The binder covers a patch of strands and neighboring loops on a head-tail adaptor protein, a surface that mixes aromatic side chains, arginines and exposed backbone. Every structure and outcome here is a computed prediction, with no binding measured.

Target sequence: MNTRKMTERITFFSKTGKQNEDGETIEPISTDVYSCWAEVSGMTVRDFKTLSGLETGKDTKVFVIRYHPKPPFDNSMYIRFRGTDYKITEIHVDHADKEYISVKAITI

Starting minibinder, 78 residues: MKKLSRKELRREFRKYFRRLRYYARRDDMERAWAVIYNFEQELGESVPPEVFNMYEDRLYREYDRLKRAYERREAARQ

Modelled complex:
């Protein structure tokens, strides 16, 4: 029996940019969409071009959550985890087993 | 978020479990799924995740059973 330990709390949220009457972008509004327990694993991606004098230090994480038949989140959204925001880069849904969804996201 | 004892969560779980079966028996699978969604959003942080996940697993297993039964009924109507 395989039991994932989904013990970390995460929140999916969206950011909606607002524009004034002149078409100027104003501060975006964040809206929480869905919270759940997740298993979180880290993937550290180093930019091979850091030898040119700049290292980004971006951190990639994989969030594994329980399957959702109609996920209320998508690739345009973000994850808040332990006070840090991550931009979603990939969502993988296991339609065959329908047990888990894997979400890759990178720190902003 | 209101913290619950394990006994209080079990009492709440029984309400959600009955509601899940109620909607599924009426072929309202959208509302049946909504029962699990609401269980997570309303009670997900009321207890430690190990306890919460145990009860949510039971809801998912029952939902999967009821969904398969629903799909068989839909196939028979086609």
């Amino acid at each position: 029996m395989n039991t994932r330990k989904m013990t970390e709390r995460i929140t999916f949220f969206s950011k909606t940019g607002k524009q004034n009457e002149d078409g100027e972008t104003i501060e975006p509004i964040s809206t929480d969409v869905y919270s759940c327990w997740a298993e979180v694993s880290g993937m550290t991606v180093r930019d091979f071009k850091t030898l040119s004098g700049l290292e980004t230090g971006k951190d990639t994480k994989v969030f594994v959550i329980r399957y959702h038949p109609k996920p209320p989140f998508d690739n345009s959204m973000y994850i808040r985890f332990r006070g840090t925001d991550y931009k979603i880069t990939e969502i993988h849904v296991d339609h065959a087993d329908k047990e888990y969804i894997s979400v890759k996201a990178i720190t902003i | 978020m209101k913290k619950l004892s394990r006994k209080e969560l079990r009492r709440e779980f029984r309400k959600y479990f009955r509601r899940l079966r109620y909607y599924a028996r009426r072929d309202d699978m959208e509302r049946a799924w909504a029962v699990i969604y609401n269980f997570e959003q309303e009670l997900g942080e009321s207890v430690p995740p190990e306890v919460f996940n145990m009860y949510e697993d039971r809801l998912y297993r029952e939902y999967d059973r009821l969904k398969r039964a629903y799909e068989r009924r839909e196939a028979a109507r086609q």

The target's strands present T7, R9, Y34 through W37, and R66, while its loops supply M1, T3, M6, Y67 through P69, and K98. The binder meets this surface with helix 2, helix 3 and the loop between them. Each variant is made from, and compared with, the best design so far, called the working design.

## Variant 1: Q41L and Y60T

What happens when helix 2 trades a glutamine for leucine and helix 3 a tyrosine for threonine?

Result: Predicted affinity falls sharply, and the starting design stays. Binder Q41 lay against target Y34 and hydrogen-bonded to the S35 backbone, while binder Y60 did likewise with target R66 and the Y67 backbone. The variant cannot be placed reliably. Leucine lacks a polar tip and threonine lacks reach, so either could be responsible.

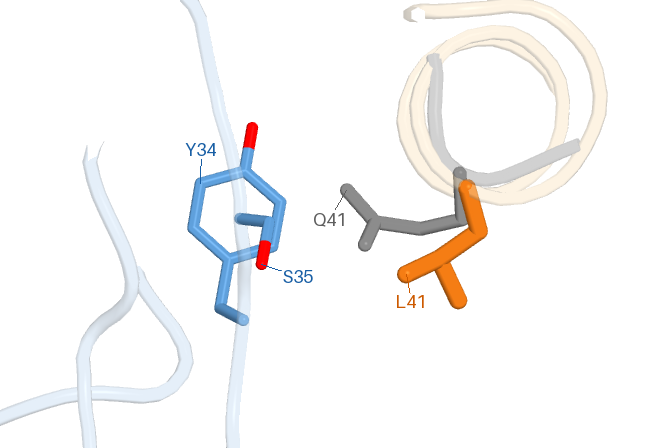
Q41L beside target Y34 and S35, with the old side chain gray, the new one orange and target residues blue. In every panel, a dashed line is a polar contact in that particular model; a bond that most other predictions lack is treated as absent in the text.

## Variant 2: W33F

How does a smaller aromatic ring fare in helix 2?

Result: The modelled interface improves, and W33F enters the working design. Phenylalanine rests against target H68 and P69 just as tryptophan did, while binder E56 loses its salt bridge to target R66. The smaller ring may fit this loop more comfortably, though the contacts do not explain the gain.

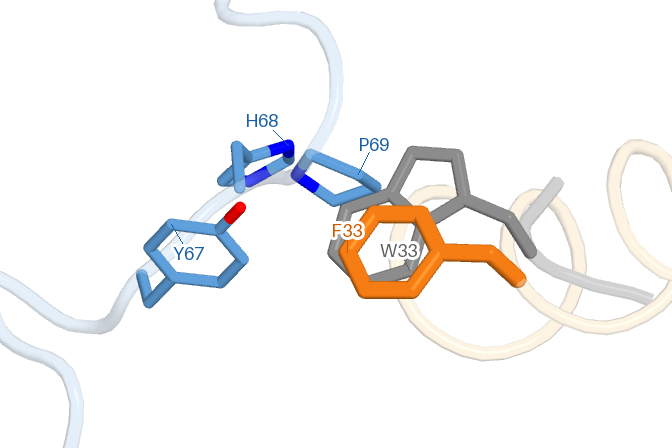
W33F beside target Y67, H68 and P69.

## Variant 3: E40K and Y60W

What follows from reversing a charge in helix 2 while enlarging a ring in helix 3?

Result: The pair is predicted to weaken binding greatly and is dropped. Binder E40 had formed a salt bridge with target R9 and touched C36; now no dependable arrangement emerges. Lysine may repel that arginine, and tryptophan lacks the hydroxyl with which binder Y60 probably bonds to the target backbone.

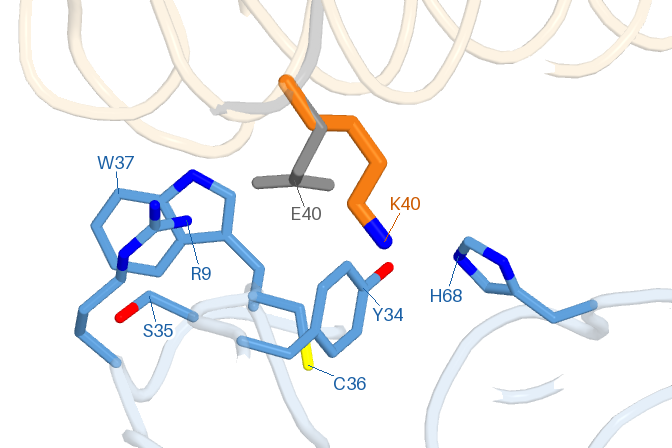
E40K, laid onto the earlier design's pose, near target R9, C36 and W37.

## Variant 4: E40M and Q41S

Can methionine and serine stand in for two adjacent polar residues of helix 2?

Result: This variant underperforms badly in silico and is discarded. Its position on the target is uncertain. Methionine cannot replace the salt bridge to target R9, and serine may be too short to reach target Y34 and S35, but the two effects cannot be separated.

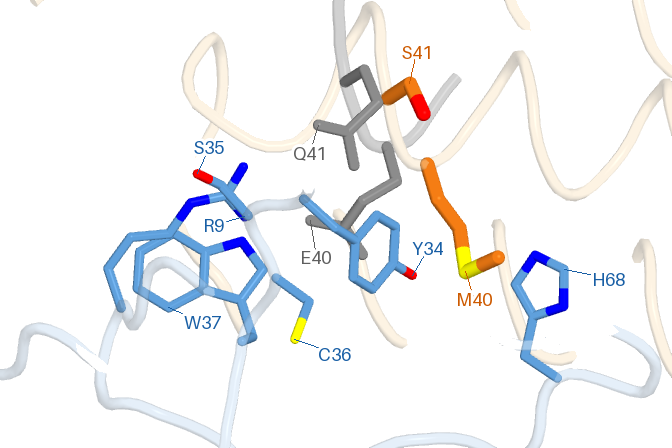
E40M and Q41S near target R9, Y34, S35 and C36.

## Variant 5: V47Q and L66R

Suppose two hydrophobic residues, in the binder's loop and helix 3, become polar: what then?

Result: Predicted affinity rises, and both changes are kept. Binder residue 47 only grazes target W37 before and after, and binder residue 66 has no lasting contact in either form. The contacts offer no explanation, although polar side chains may suit positions open to water.

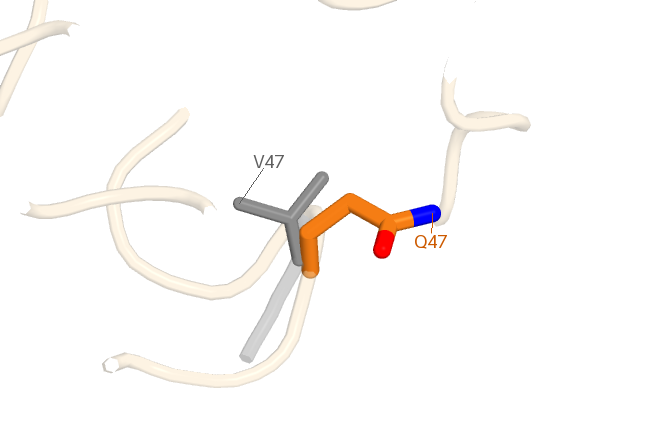
V47Q, with no target residue near enough to draw.

## Variant 6: F33S and P49V

What comes of putting serine in helix 2 and valine early in helix 3?

Result: The modelled interface deteriorates severely, so neither change stays. Where binder F33 covered target H68 and P69, serine merely brushes P69. Valine retains proline's contacts with target T7 and W37. Lost aromatic packing is a plausible cause, but valine may contribute too.

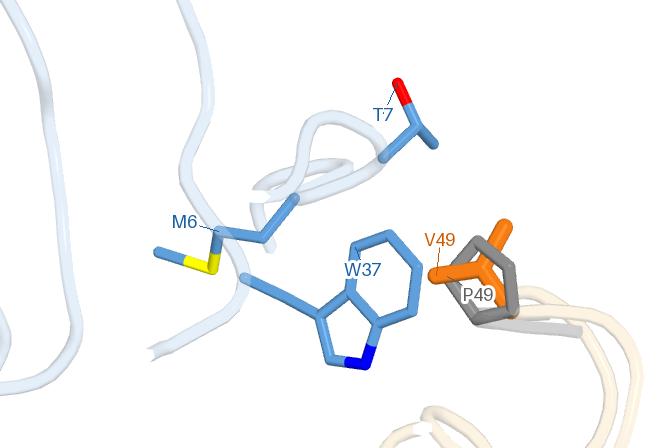
P49V beside target M6, T7 and W37.

## Variant 7: F33W and R66L

What if binder positions 33 and 66 return to their starting residues?

Result: Binding is predicted to weaken, and the working design keeps F33 and R66. Tryptophan meets the same target H68 and P69 as phenylalanine, and binder residue 66 still has no stable partner. Nothing in these contacts says which change matters.

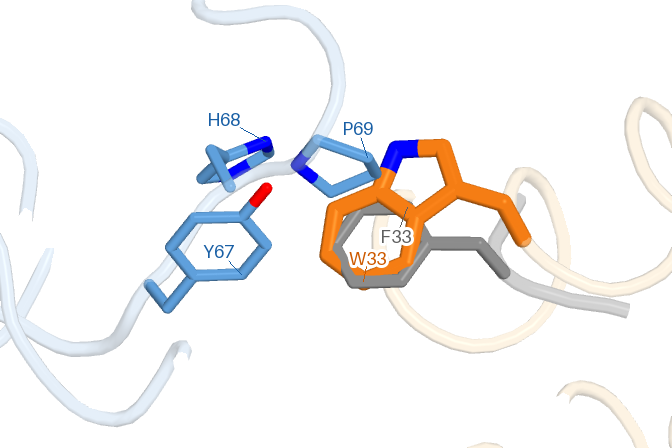
F33W beside target Y67, H68 and P69.

## Variant 8: G44Y and P49V

How does the binder respond to tyrosine in its loop together with valine in helix 3?

Result: Predicted affinity drops steeply, and both are set aside. The backbone hydrogen bond from binder G44 to target W37 gives way to tyrosine packing against R9 and W37, while valine keeps proline's partners. Binder E40, Q41 and E45 lose their packing with target C36, Y34 and R9, respectively, suggesting that the added bulk may displace its neighbors.

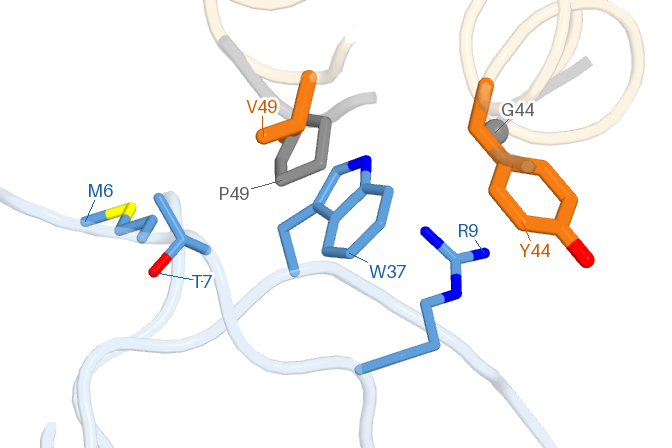
P49V and G44Y with target M6, T7, R9 and W37.

## Variant 9: F33W

What does tryptophan at binder position 33 do by itself?

Result: It underperforms phenylalanine in silico, so F33 remains. Both rings again lie against target H68 and P69. This agrees with variant 2 and suggests that tryptophan could account for the decline in variant 7, leaving the value of binder R66 unsettled.

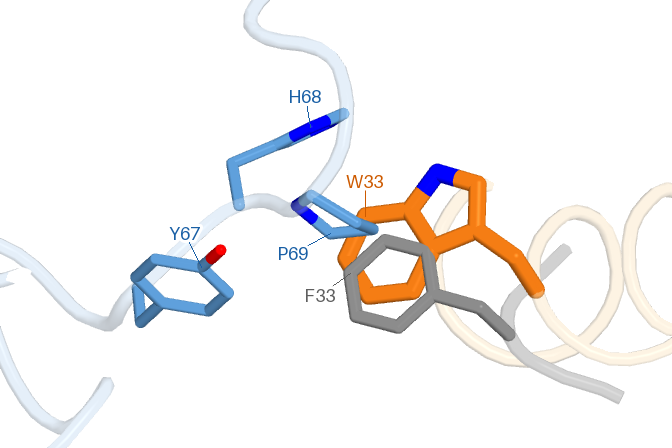
F33W next to target Y67, H68 and P69.

## Variant 10: N38E and E56M

What happens if helix 2 gains a glutamate while helix 3 exchanges one for methionine?

Result: The pair is predicted to strengthen binding and joins the working design. Binder E56 had only skimmed target R66, whereas methionine settles against it, perhaps along the arginine's hydrocarbon stem. Binder N53 gains a hydrogen bond to that arginine, and binder D57 gains packing with target T3. Binder residue 38 makes no persistent contact either way, but neither change is tested alone.

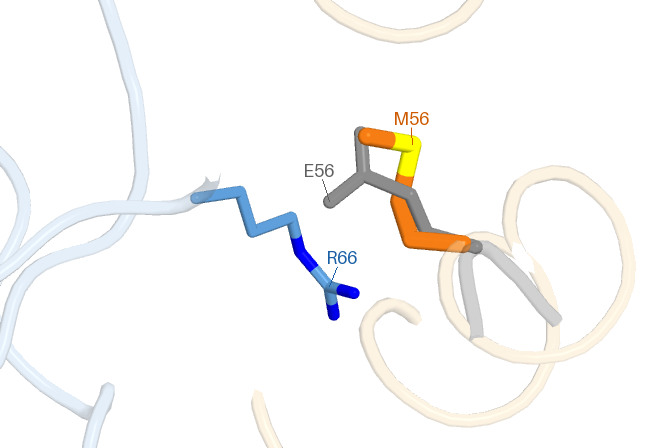
E56M beside target R66.

## Variant 11: P49V

Taken alone, how does valine compare with proline near the start of helix 3?

Result: Predicted affinity falls, and proline stays. Both residues touch target T7 and W37, but binder N53 loses a backbone hydrogen bond with target R66 and gains one to the T3 backbone. Valine may subtly alter how the helix sits.

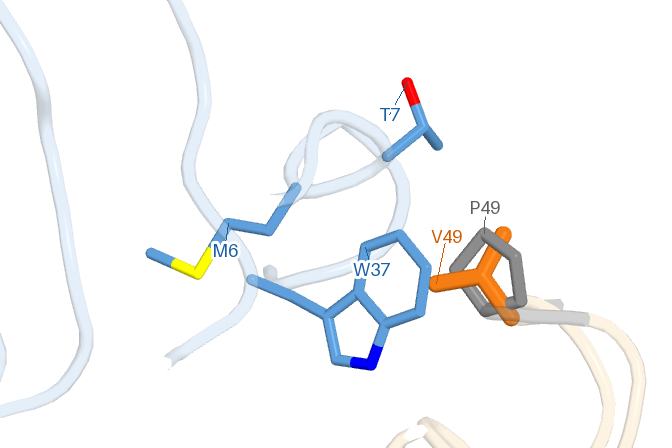
P49V with target M6, T7 and W37.

## Variant 12: P49L

And what of the longer leucine at the same position?

Result: The modelled interface deteriorates markedly, and the change is rejected. Leucine still reaches target T7 and W37. Further along the helix, however, binder N53 loses its backbone hydrogen bond with target R66, and binder D57 loses both its hydrogen bond and its packing with target T3. The cost seems to arise beyond the changed residue.

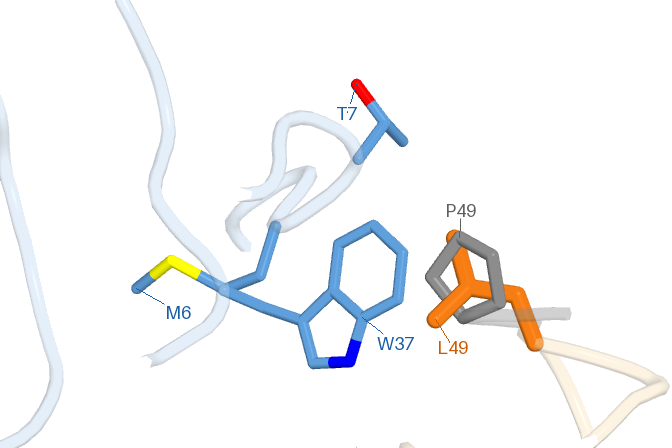
P49L with target M6, T7 and W37.

## Variant 13: P49H

Where does histidine stand at binder position 49?

Result: Predicted affinity is about level, and the working design retains proline. Histidine preserves the contacts with target T7 and W37, with no losses elsewhere. Proline is therefore not the only option, and size alone cannot explain the series. Perhaps a ring fits beside target W37 better than a branched chain.

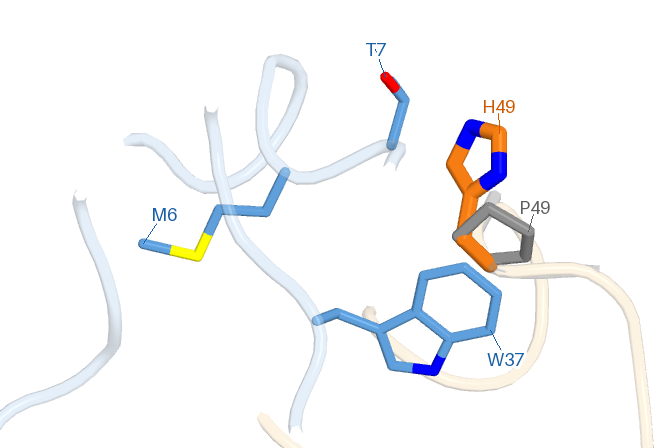
P49H with target M6, T7 and W37.

## Variant 14: D57Y

What is the effect of exchanging a small acid in helix 3 for a large aromatic residue?

Result: The change is predicted to weaken binding and is not kept. Binder D57 had a salt bridge to target R66, plus a hydrogen bond and packing with T3. Tyrosine leans on target M1 instead, and binder N53 loses its backbone bond with target R66. New packing between binder Y37 and target H68 apparently cannot offset these polar losses.

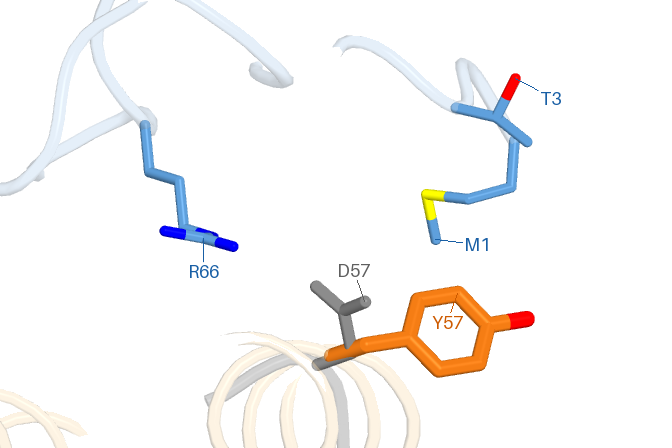
D57Y among target M1, T3 and R66.

## Variant 15: N53G and D57L

How do glycine and leucine fare one turn apart in helix 3?

Result: They underperform by a wide margin in silico, and neither is retained. Binder N53 had hydrogen-bonded to target R66 and the M6 backbone, while binder D57 linked target T3 and R66. No trustworthy placement is found, plausibly because neither replacement has a polar side chain and glycine can also loosen a helix.

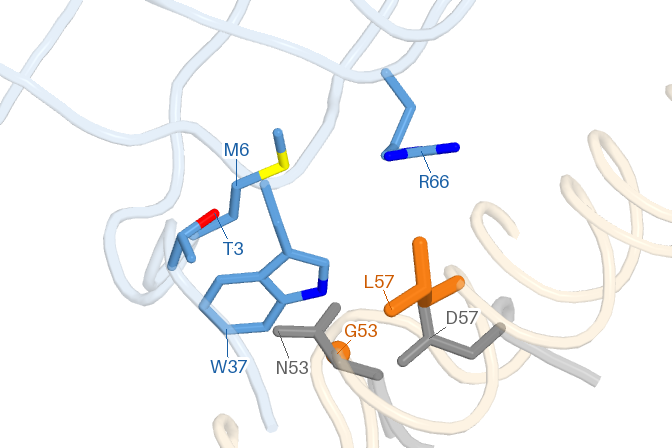
N53G and D57L near target T3, M6, W37 and R66.

## Variant 16: G44W and D57L

What if that leucine is paired with tryptophan in the binder's loop?

Result: Predicted affinity plunges, leaving the working design as it was. The model cannot settle on a bound arrangement. Tryptophan may crowd the spot where the binder's G44 backbone bonded to target W37, and leucine removes the charge that paired with target R66. Either could contribute.

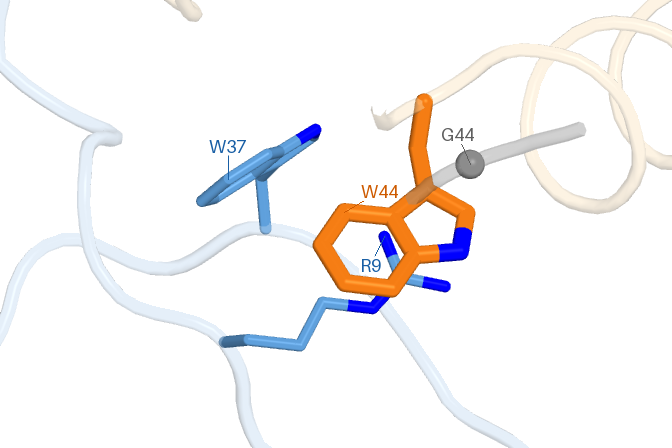
G44W beside target R9 and W37.

## Variant 17: D57H and Y63E

What follows when helix 3 loses an acid at one position and gains one further along?

Result: The modelled interface deteriorates greatly, and both changes are dropped. Histidine hardly reaches target R66 and lacks aspartate's links to T3, while glutamate gives up tyrosine's faint contact with target P69. The binder shifts, its F33 moving from target H68 to Y67 and its N53 losing the backbone bond with target R66. The lost aspartate may have helped hold it in place.

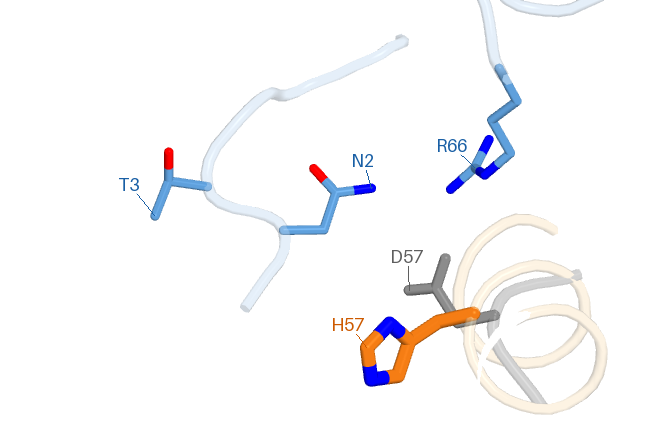
D57H near target N2, T3 and R66.

## Variant 18: M56R and Y60L

How do arginine and leucine compare with methionine and tyrosine on successive turns of helix 3?

Result: Binding is predicted to weaken substantially, so neither is adopted. Arginine hydrogen-bonds to the target Y67 backbone, as binder Y60 had, but leucine only brushes Y67. The old side chains' packing against target R66 and M1 disappears, as do binder N53's hydrogen bonds to target M6 and R66. A positive charge near target R66 may add to the cost.

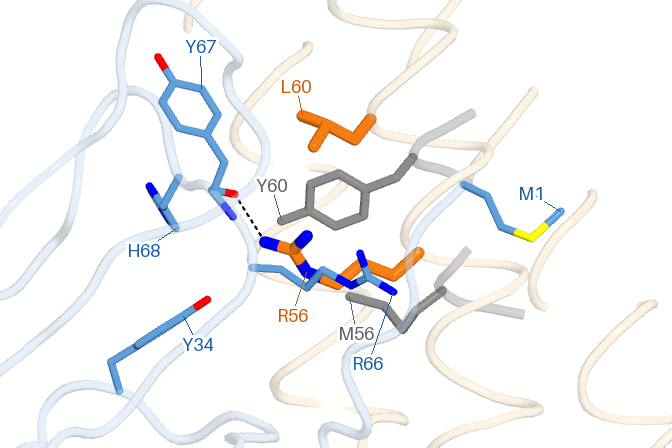
Y60L and M56R near target M1, R66 and Y67.

## What this target wants

The best design is variant 10, carrying W33F, N38E, V47Q, E56M and L66R. It far outperforms the start in silico, and its interface is predicted with confidence.

Final sequence: MKKLSRKELRREFRKYFRRLRYYARRDDMERAFAVIYEFEQELGESQPPEVFNMYMDRLYREYDRRKRAYERREAARQ

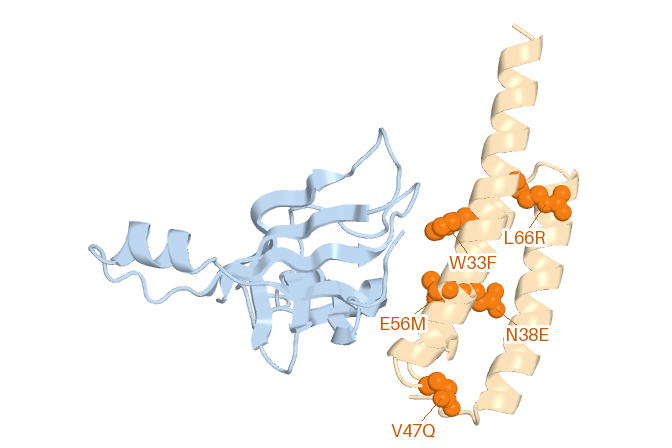
The whole final complex, with the target pale blue, the binder pale orange and side chains that differ from the start as orange spheres.

On binder helix 2, the predictions favor phenylalanine over tryptophan at 33, against target H68 and P69. They also favor an acid at 40 facing target R9, glutamine at 41 for target Y34 and S35, and glycine at loop position 44 beside target W37, though these three were only changed in pairs. Binder Y37, E45 and F52 contact target Y34, R9 and W37, respectively, and binder E71 pairs with target K98, but none was varied.

On helix 3, the predictions favor proline or histidine at 49 over valine or leucine. Around target R66 they favor a mix of polar and packing residues from the binder: asparagine at 53, methionine at 56, aspartate at 57 and tyrosine at 60, of which only 57 was changed alone. They argue against adding bulk at binder position 44, removing the acids at 40 and 57, or giving up hydrogen bonds to the target's backbone for hydrophobic side chains.